# A nanobody against a Prevotellaceae helix-turn-helix regulator: design review

## The target and its site

The target was a helix-turn-helix transcriptional regulator from Prevotellaceae, possibly a single domain of the full protein. Proteins of this family typically bind DNA.

Target sequence: MSDEDWKELADTVEKTIPNFIPRLKNKLNDKDYQICLLIRLGFTTSLIARLLGLSDAAISKSRKTMLKKLCGKIGKPKDFDKYVLQIQ

The binder was a nanobody, a single antibody domain that makes contact mainly through three loops, CDR1, CDR2 and CDR3.

Starting nanobody sequence: QVQLVESGGGLVQPGGRLRLSCAASGFTEKILQMQWYRQSPGTERELVAAITNITTTTDYGDSVKGRFTISRDNAKTTVYLEMNSLKPEDTATYYCSAKVGIKQYWGRGTQVTVSS

Here is the predicted structure of the unmutated complex.
């Protein structure tokens, strides 16, 4: 994905969900923020992996790690998806 | 007014094939991805296939991988689902869906019945 593609996706989310960047971007590296952005836009884990050139396992590990880092919880990757999808 | 219209469903025998179409119209914002879902009575909708408009990346549900192919026309307003080697388990209402920003739009569905 090009830099222009990422800017367009980020602008779409920022326009619709003003709290998304303040809650996430300064707390995450670029890859993890990109994962969150695609989760919020309704992409499946498999599509996210293909778009980022990562394995499904790498995406699952990142989601678990972010759940612990951002929510203070140990859980399944899907629990992190719920958190991201509820950000308003 | 946004609209998604599915067509191409029907009755086929096991081992047969069908091609579904979904025409999108009235969308003023860019469509990020288009998807096919299916649902049998008493079950939740499940993802069958997806295609992105960003990089033309595709994905499939495990039960249809290798048998179904999602594609789209050059205008990115019509998506297709080519279904080969159909099984009775593929019997469902098939729904077209479009993701525009964080919103998801649905068609009315088209029935596919695979029966001997």
């Amino acid at each position: 994905m090009s830099d222009e593609d990422w800017k367009e996706l980020a602008d779409t989310v920022e326009k619709t969900i003003p709290n998304f960047i303040p809650r996430l971007k300064n707390k995450l590296n670029d890859k993890d923020y990109q994962i969150c952005l695609l989760i919020r836009l309704g992409f499946t884990t498999s599509l996210i992996a293909r778009l980022l050139g990562l394995s499904d396992a790498a995406i699952s590990k990142s989601r678990k790690t972010m759940l612990k880092k951002l929510c203070g919880k140990i859980g399944k990757p899907k629990d992190f998806d719920k958190y991201v999808l509820q950000i308003q | 007014q946004v609209q998604l219209v599915e067509s191409g469903g029907g009755l086929v025998q096991p081992g047969g094939r069908l091609r579904l179409s979904c025409a999108a119209s009235g969308f003023t914002e860019k469509i990020l991805q288009m998807q096919w879902y299916r649902q049998s009575p008493g079950t939740e909708r499940e993802l069958v296939a997806a295609i992105t408009n960003i990089t033309t990346t595709t994905d499939y549900g495990d039960s249809v991988k290798g048998r179904f192919t999602i594609s789209r026309d050059n205008a990115k307003t019509t998506v297709y689902l080519e279904m080969n080697s159909l099984k009775p388990e593929d019997t469902a209402t098939y729904y077209c869906s479009a993701k525009v920003g964080i919103k998801q739009y649905w068609g009315r569905g088209t029935q596919v019945t695979v029966s001997s």

Numbering runs sequentially along each chain, so it will not match standard antibody schemes. All structures and all changes in binding described here are computed predictions; nothing was measured.

The site mixed greasy and charged surface. Target Leu9, Leu41, Phe43, Leu47 and Leu51 offered nonpolar surface, with Met1 at one edge and Ile17 at another. Target Asp5 and Glu8 were acidic, while Arg40 and Arg50 were basic. In the starting model, binder CDR2 covered Met1, Phe43 and the Leu47–Leu51 helix, CDR1 reached Glu8, Leu9, Leu41 and Phe43, and CDR3 lay near Gly42, Thr16 and Ile17.

## CDR2 and the Gly42–Phe43 loop

The first mutant carried four CDR2 swaps: Thr52Val, Ile54Phe, Thr56Gly and Thr58Ile. I'd call the set a predicted winner for binding the target, and it became the current lead. Val52 still lay against target Phe43 and Leu47, and Phe54 against Met1, Asp5 and Leu9. Residue 56 touched nothing steadily before or after, and residue 58 kept its backbone hydrogen bond to Arg50. The likely gain was extra nonpolar surface on a greasy patch, though the four swaps were not separated.

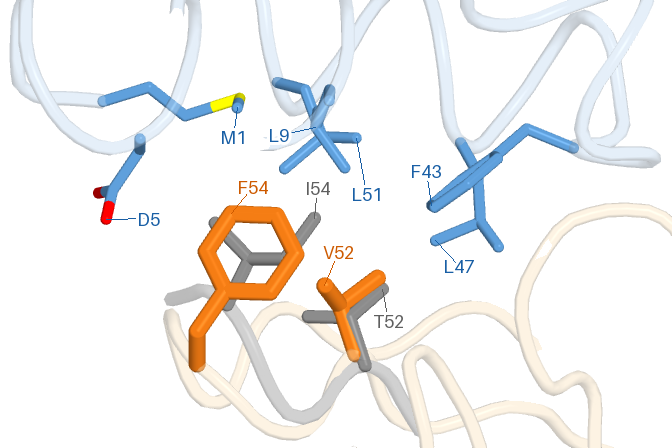
Close-up of Ile54Phe and Thr52Val beside target Met1, Asp5, Leu9, Phe43, Leu47 and Leu51, with old side chains gray, new ones orange and target residues blue. In every panel, a dashed line is a polar contact in that particular model; a bond that most other predictions lack is treated as absent in the text.

The next mutant combined Gln33Leu in CDR1 with Lys99Arg and Val100Thr in CDR3. Predicted binding to the target was preserved, so the lead stayed as it was. Gln33 had rested on target Phe43; Leu33 rested on Leu47 instead. Arg99 sat more firmly against Gly42 than Lys99 had, and Thr100 only grazed Thr12. Binder Ile102 gained Arg40 while Asp59 let go of Leu47, so contacts gained and lost may simply have balanced.

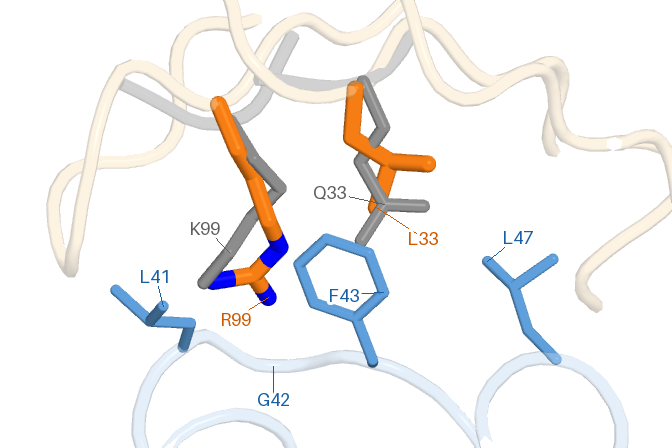
Close-up of Gln33Leu and Lys99Arg near target Leu41, Gly42, Phe43 and Leu47.

Val52Ile, Asn53Thr, Phe54Ile and Thr57Phe were then tried together in CDR2. Note: this set is expected to weaken the complex with the target severely, and it was dropped. In the lead, Val52 and Phe54 covered target Phe43, Leu47, Met1, Asp5 and Leu9, and Thr57 touched Arg50 and Leu51. The mutant's pose could not be modelled reliably, so its contacts explain nothing. One possibility is that Phe57 was too bulky for its place.

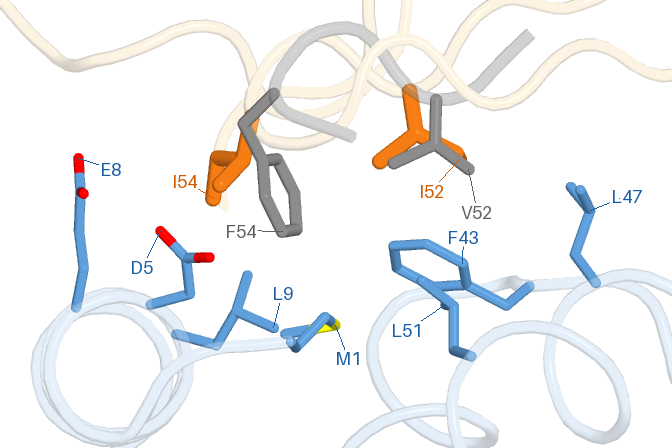
Close-up of Phe54Ile and Val52Ile around target Met1, Asp5, Glu8, Leu9, Phe43, Leu47 and Leu51.

Thr57Val in CDR2 came next, with Lys99Arg in CDR3. Scored against the current lead, the pair was predicted to bind better, and both swaps were carried forward. Val57 kept its contact with target Leu51 but gave up Arg50, while Arg99 settled against Gly42. A nonpolar Val plausibly suits Leu51 better than Thr did. Even so, the model does not show how much each swap contributed.

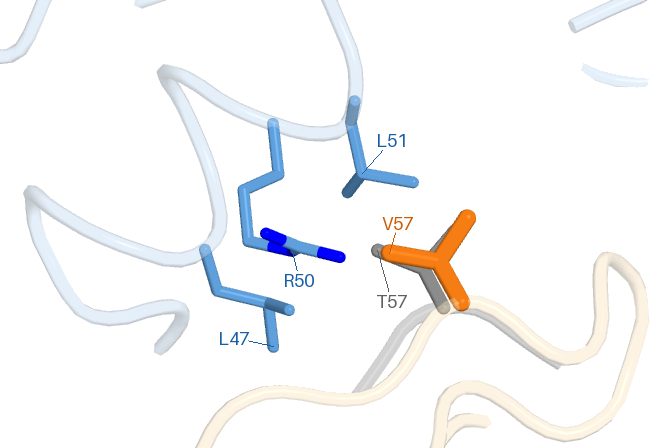
Close-up of Thr57Val beside target Leu47, Arg50 and Leu51.

## CDR1 and CDR3 around Glu8, Leu41 and Thr16

This mutant brought Lys30His and Leu32Tyr in CDR1 together with Gly101Asn and Ile102Leu in CDR3. The combination probably impairs binding, and the lead was kept. Tyr32 added target Phe43 and a hydrogen bond to the backbone of Leu41, Asn101 hydrogen-bonded to Lys15, and Leu102 spread to Val13 and Leu41. Binder Glu29 also gained a salt bridge with Lys15. Against all that, His30 lost the salt bridge Lys30 had made with Glu8, which may have cost more than the new contacts returned.

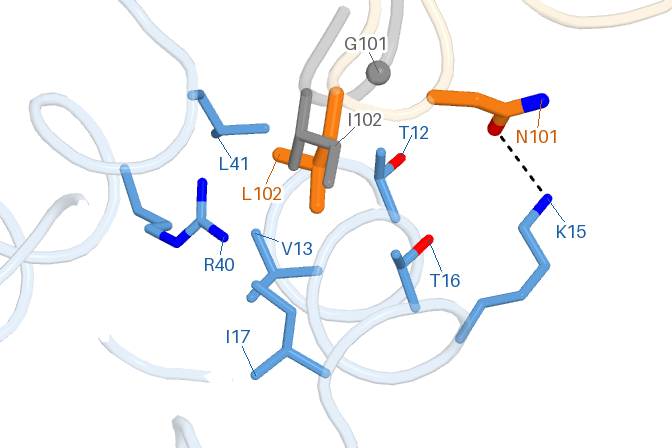
Close-up of Ile102Leu and Gly101Asn near target Thr12, Val13, Lys15, Thr16, Ile17, Arg40 and Leu41.

Two CDR3 swaps followed, Arg99Tyr and Gly101Leu. The binder bearing them was predicted to engage the target far less tightly than the current lead, and neither was kept. Tyr99 held Gly42 and added Leu41, Leu101 pressed on Thr12, and binder Gln33 gained a hydrogen bond to the backbone of Gly42. The contacts therefore do not explain so large a loss. A bulky side chain in place of Gly101 may have fitted poorly.

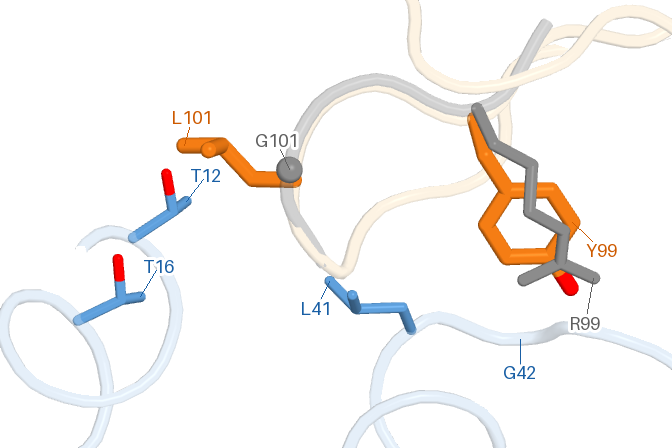
Close-up of Arg99Tyr and Gly101Leu near target Thr12, Thr16, Leu41 and Gly42.

Ile58Tyr and Asp59Gln in CDR2 were joined to Arg99Asn and Ile102Phe in CDR3. I'd call this mutant a predicted loser for binding the target, so the lead stood. Tyr58 lost the backbone hydrogen bond to Arg50. Gln59 exchanged contacts with Ser46 and Arg50 for a hydrogen bond to Thr44 and packing against Ser46 and Leu47. Phe102 touched more of the site, from Val13 to Leu41, but binder Leu32 lost Leu9. Asn99, shorter than Arg and uncharged, only brushed Leu41 and Gly42, which may be part of the loss.

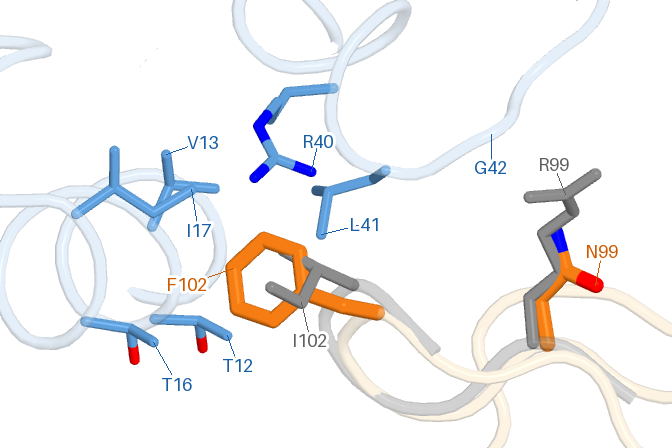
Close-up of Ile102Phe and Arg99Asn near target Thr12, Val13, Thr16, Ile17, Arg40, Leu41 and Gly42.

## From Glu8 across Phe43 to Arg50

Lys30Tyr and Leu32Met in CDR1 were paired with Thr55Tyr in CDR2. Predicted binding to the target was badly impaired, and the lead did not change. Tyr55 made far more of its position than Thr55 had, covering Met1 and Asp5 and hydrogen-bonding to Asp5 and the backbone of Ser2. Met32 kept Leu9 and Leu41. Tyr30, however, had no steady target contact, and losing the positive charge opposite Glu8 is a plausible cost.

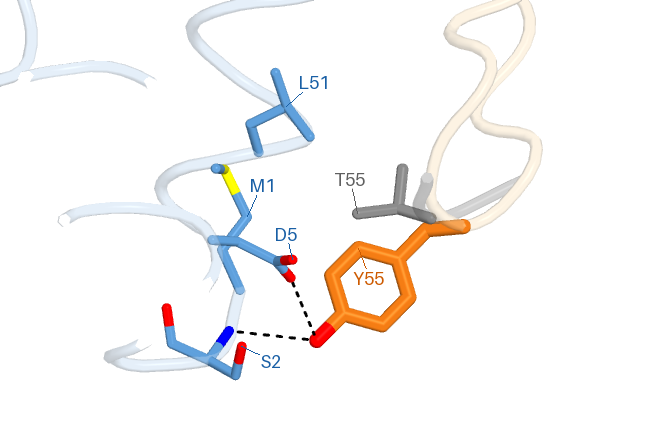
Close-up of Thr55Tyr near target Met1, Ser2, Asp5 and Leu51.

The following mutant held Ala50Val, Thr55Asp and Asp59Trp in CDR2, plus Arg99Lys in CDR3. Note: it is expected to weaken the complex with the target greatly, and it was set aside. Val50 touched Leu47 as lightly as Ala50 had. Trp59 traded the hydrogen bond to Ser46 for loose contacts from Thr44 to Arg50, and Lys99 held Gly42 less firmly. Asp55 reached Met1 and Leu51, but it also put a negative charge near the target's acidic Asp5, which may have been unfavorable.

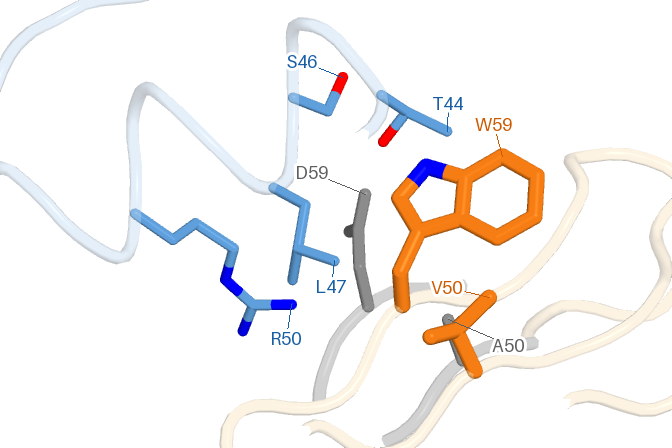
Close-up of Asp59Trp and Ala50Val near target Thr44, Ser46, Leu47 and Arg50.

Lys30Asn, Gln33Tyr and Gly101Lys were next. Scored against the current lead, this mutant was predicted to bind worse, and the lead was retained. Tyr33 stayed on target Phe43 and added hydrogen bonds to the backbones of Leu41 and Gly42, while Lys101 lay against Thr12. Asn30 still hydrogen-bonded to Glu8, but without a charge it could not form the salt bridge, a likely contributor to the loss.

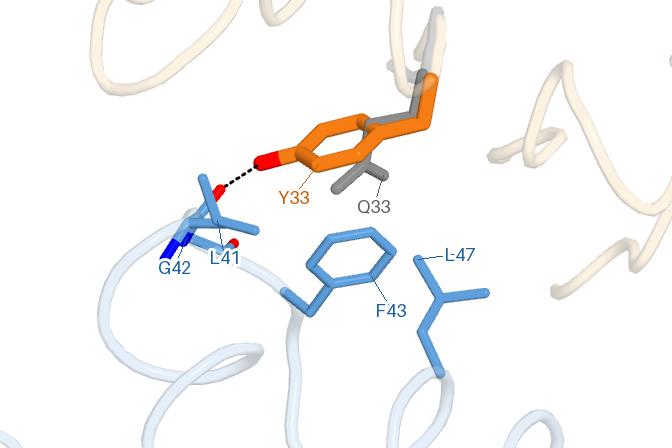
Close-up of Gln33Tyr near target Leu41, Gly42, Phe43 and Leu47.

Leu32Gly, Val52Lys and Arg99Lys formed the next set. It probably impairs binding by a wide margin, and the lead was unchanged. Leu32 had covered target Leu9 and Leu41, Val52 had covered Phe43, Leu47 and Leu51, and Arg99 had rested on Gly42. No trustworthy pose emerged for the mutant. The first two swaps removed nonpolar side chains from greasy surface, which is a reasonable suspicion rather than a demonstrated cause.

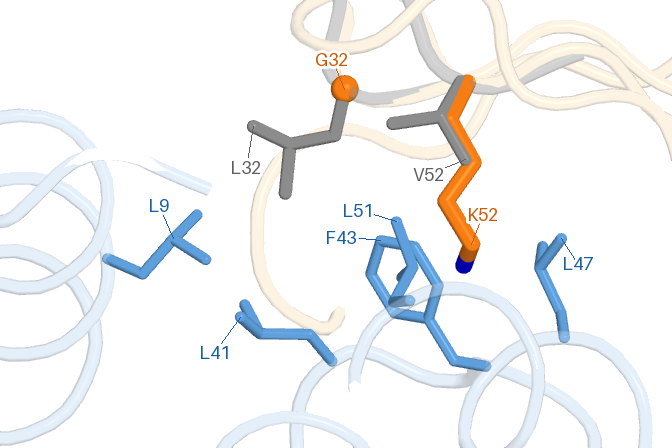
Close-up of Val52Lys and Leu32Gly, laid onto the earlier design's pose, near target Leu9, Leu41, Phe43, Leu47 and Leu51.

## The greasy center and its charged rim

Val52Phe and Phe54Trp changed two CDR2 side chains at once. The binder bearing them was predicted to engage the target less tightly than the current lead, which remained in place. Phe52 gained Met1 but lost Leu47; Trp54 gained Glu8 but lost Met1. Binder Asp59 also came to rest on Ser46. The contacts were rearranged more than lost, so the added bulk may simply have been hard to accommodate.

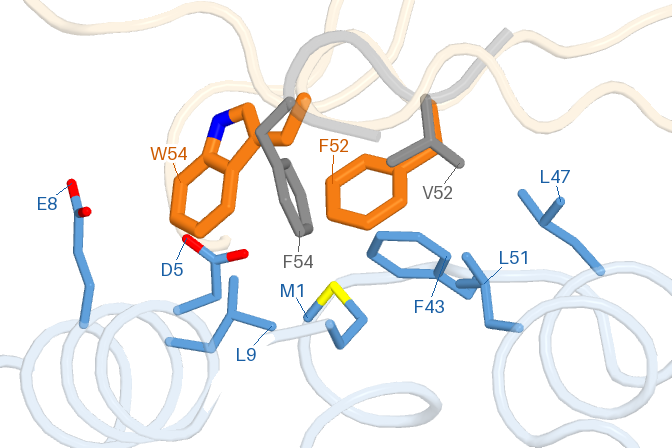
Close-up of Val52Phe and Phe54Trp near target Met1, Asp5, Glu8, Leu9, Phe43, Leu47 and Leu51.

Gln33Leu, Ile58His and Ile102Leu spanned all three loops. I'd call this mutant a predicted winner for binding the target, and it became the current lead. Leu33 stayed on target Phe43, and Leu102 kept Thr16 and Ile17 while adding Arg40 and Leu41. His58 gave up the backbone hydrogen bond to Arg50, and binder Val52 lost Leu51. Wider nonpolar contact from Leu102 may have helped, although the swaps were not isolated and Ile102Leu had also been in a losing set.

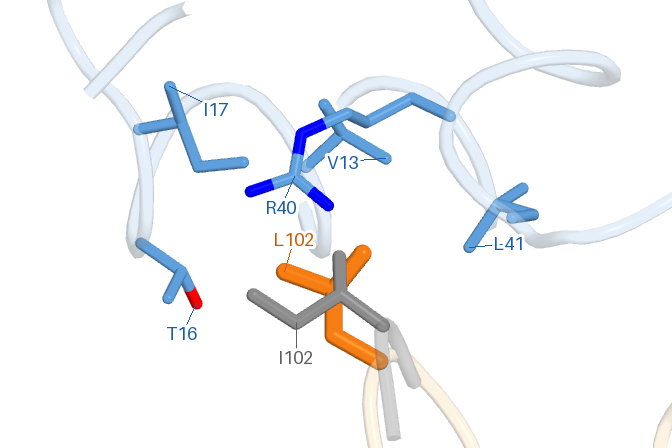
Close-up of Ile102Leu near target Val13, Thr16, Ile17, Arg40 and Leu41.

Phe54Trp returned, now with Asp59Thr and Arg99Lys. Predicted binding to the target was impaired, and the lead was kept. Trp54 added Leu9 and a hydrogen bond to Asp5, and Lys99 exchanged Gly42 for Leu41, including a hydrogen bond to its backbone. Thr59 still touched Ser46, Leu47 and Arg50 but lost the salt bridge that Asp59 made with Arg50. That lost charge pairing may have contributed.

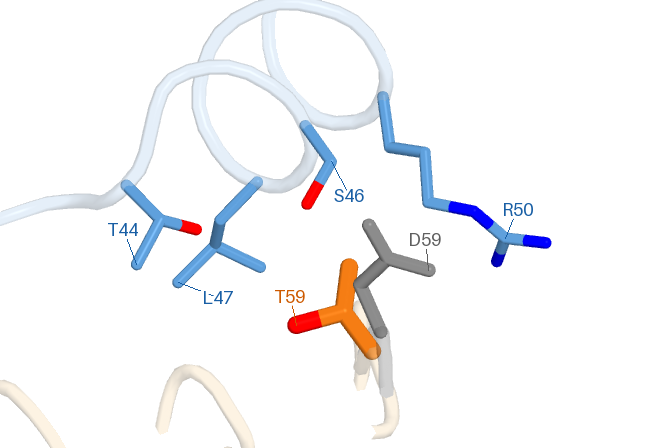
Close-up of Asp59Thr near target Thr44, Ser46, Leu47 and Arg50.

Phe54His and Asp59Ser were then tested as a pair. Note: they are expected to leave the strength of the complex with the target about unchanged, so the lead was not replaced. His54 gave up packing on Met1 and Asp5 for a hydrogen bond to Asp5. Ser59 lost the salt bridge with Arg50 but lay against Ser46 and Leu47, and binder Leu33 gained Leu47. The new polar and nonpolar contacts may have offset the lost charge pairing.

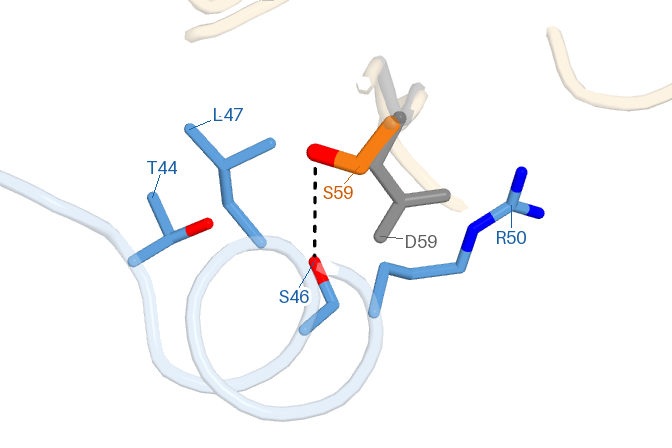
Close-up of Asp59Ser near target Thr44, Ser46, Leu47 and Arg50.

The last mutant carried Lys30His, Phe54Asn, Asp59Met and Arg99His. Scored against the current lead, it was predicted to bind far worse, and the lead stood. Before the swaps, Lys30 paired with Glu8, Phe54 covered Met1 and Asp5, Asp59 bridged to Arg50, and Arg99 rested on Gly42. The mutant gave no reliable pose, so its contacts cannot be compared. Weakening the charge pairing at Glu8 is one plausible cause.

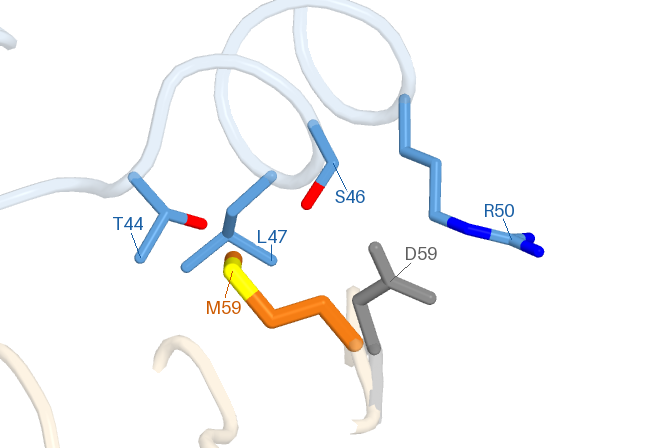
Close-up of Asp59Met, laid onto the earlier design's pose, near target Thr44, Ser46, Leu47 and Arg50.

## The final lead

The best design overall was the mutant that brought in Leu33, His58 and Leu102, on top of the earlier Val52, Phe54, Gly56, Val57 and Arg99. It was predicted to bind far better than the starting nanobody, with a confidently modelled interface.

Final nanobody sequence: QVQLVESGGGLVQPGGRLRLSCAASGFTEKILLMQWYRQSPGTERELVAAIVNFTGVHDYGDSVKGRFTISRDNAKTTVYLEMNSLKPEDTATYYCSARVGLKQYWGRGTQVTVSS

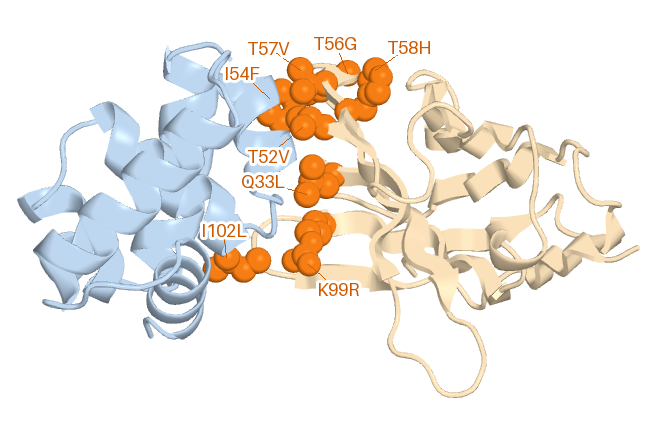
The whole final complex, with the target pale blue, the binder pale orange, and side chains that differ from the start shown as orange spheres.

## What this target wants from a binder

The predictions favor a nonpolar center with charges at its rim. At binder position 52, a compact Val against target Phe43 and Leu47 did best; sets with Ile, Phe or Lys all lost. At 54, Phe suited Met1 and Asp5. His was tolerated alongside Ser59, while both sets with Trp lost. Val57 sat well near Leu51, and Leu32 is worth keeping against Leu9 and Leu41.

Keep Lys30 opposite target Glu8: every set that replaced it lost. Asp59 facing Arg50 is the safer choice, though Ser59 came out even in its one pairing. Arg99 on Gly42 appeared in both a neutral and a winning set, and every set that replaced it lost.

Leu33 and Leu102 belong to the best design, but their separate value is unproven. Avoid filling position 101, where Asn, Leu and Lys all appeared in losing sets, and be wary of Tyr or Asp at 55. Most swaps were tested in company, so these are leanings, not rules. More contacts did not reliably mean stronger predicted binding.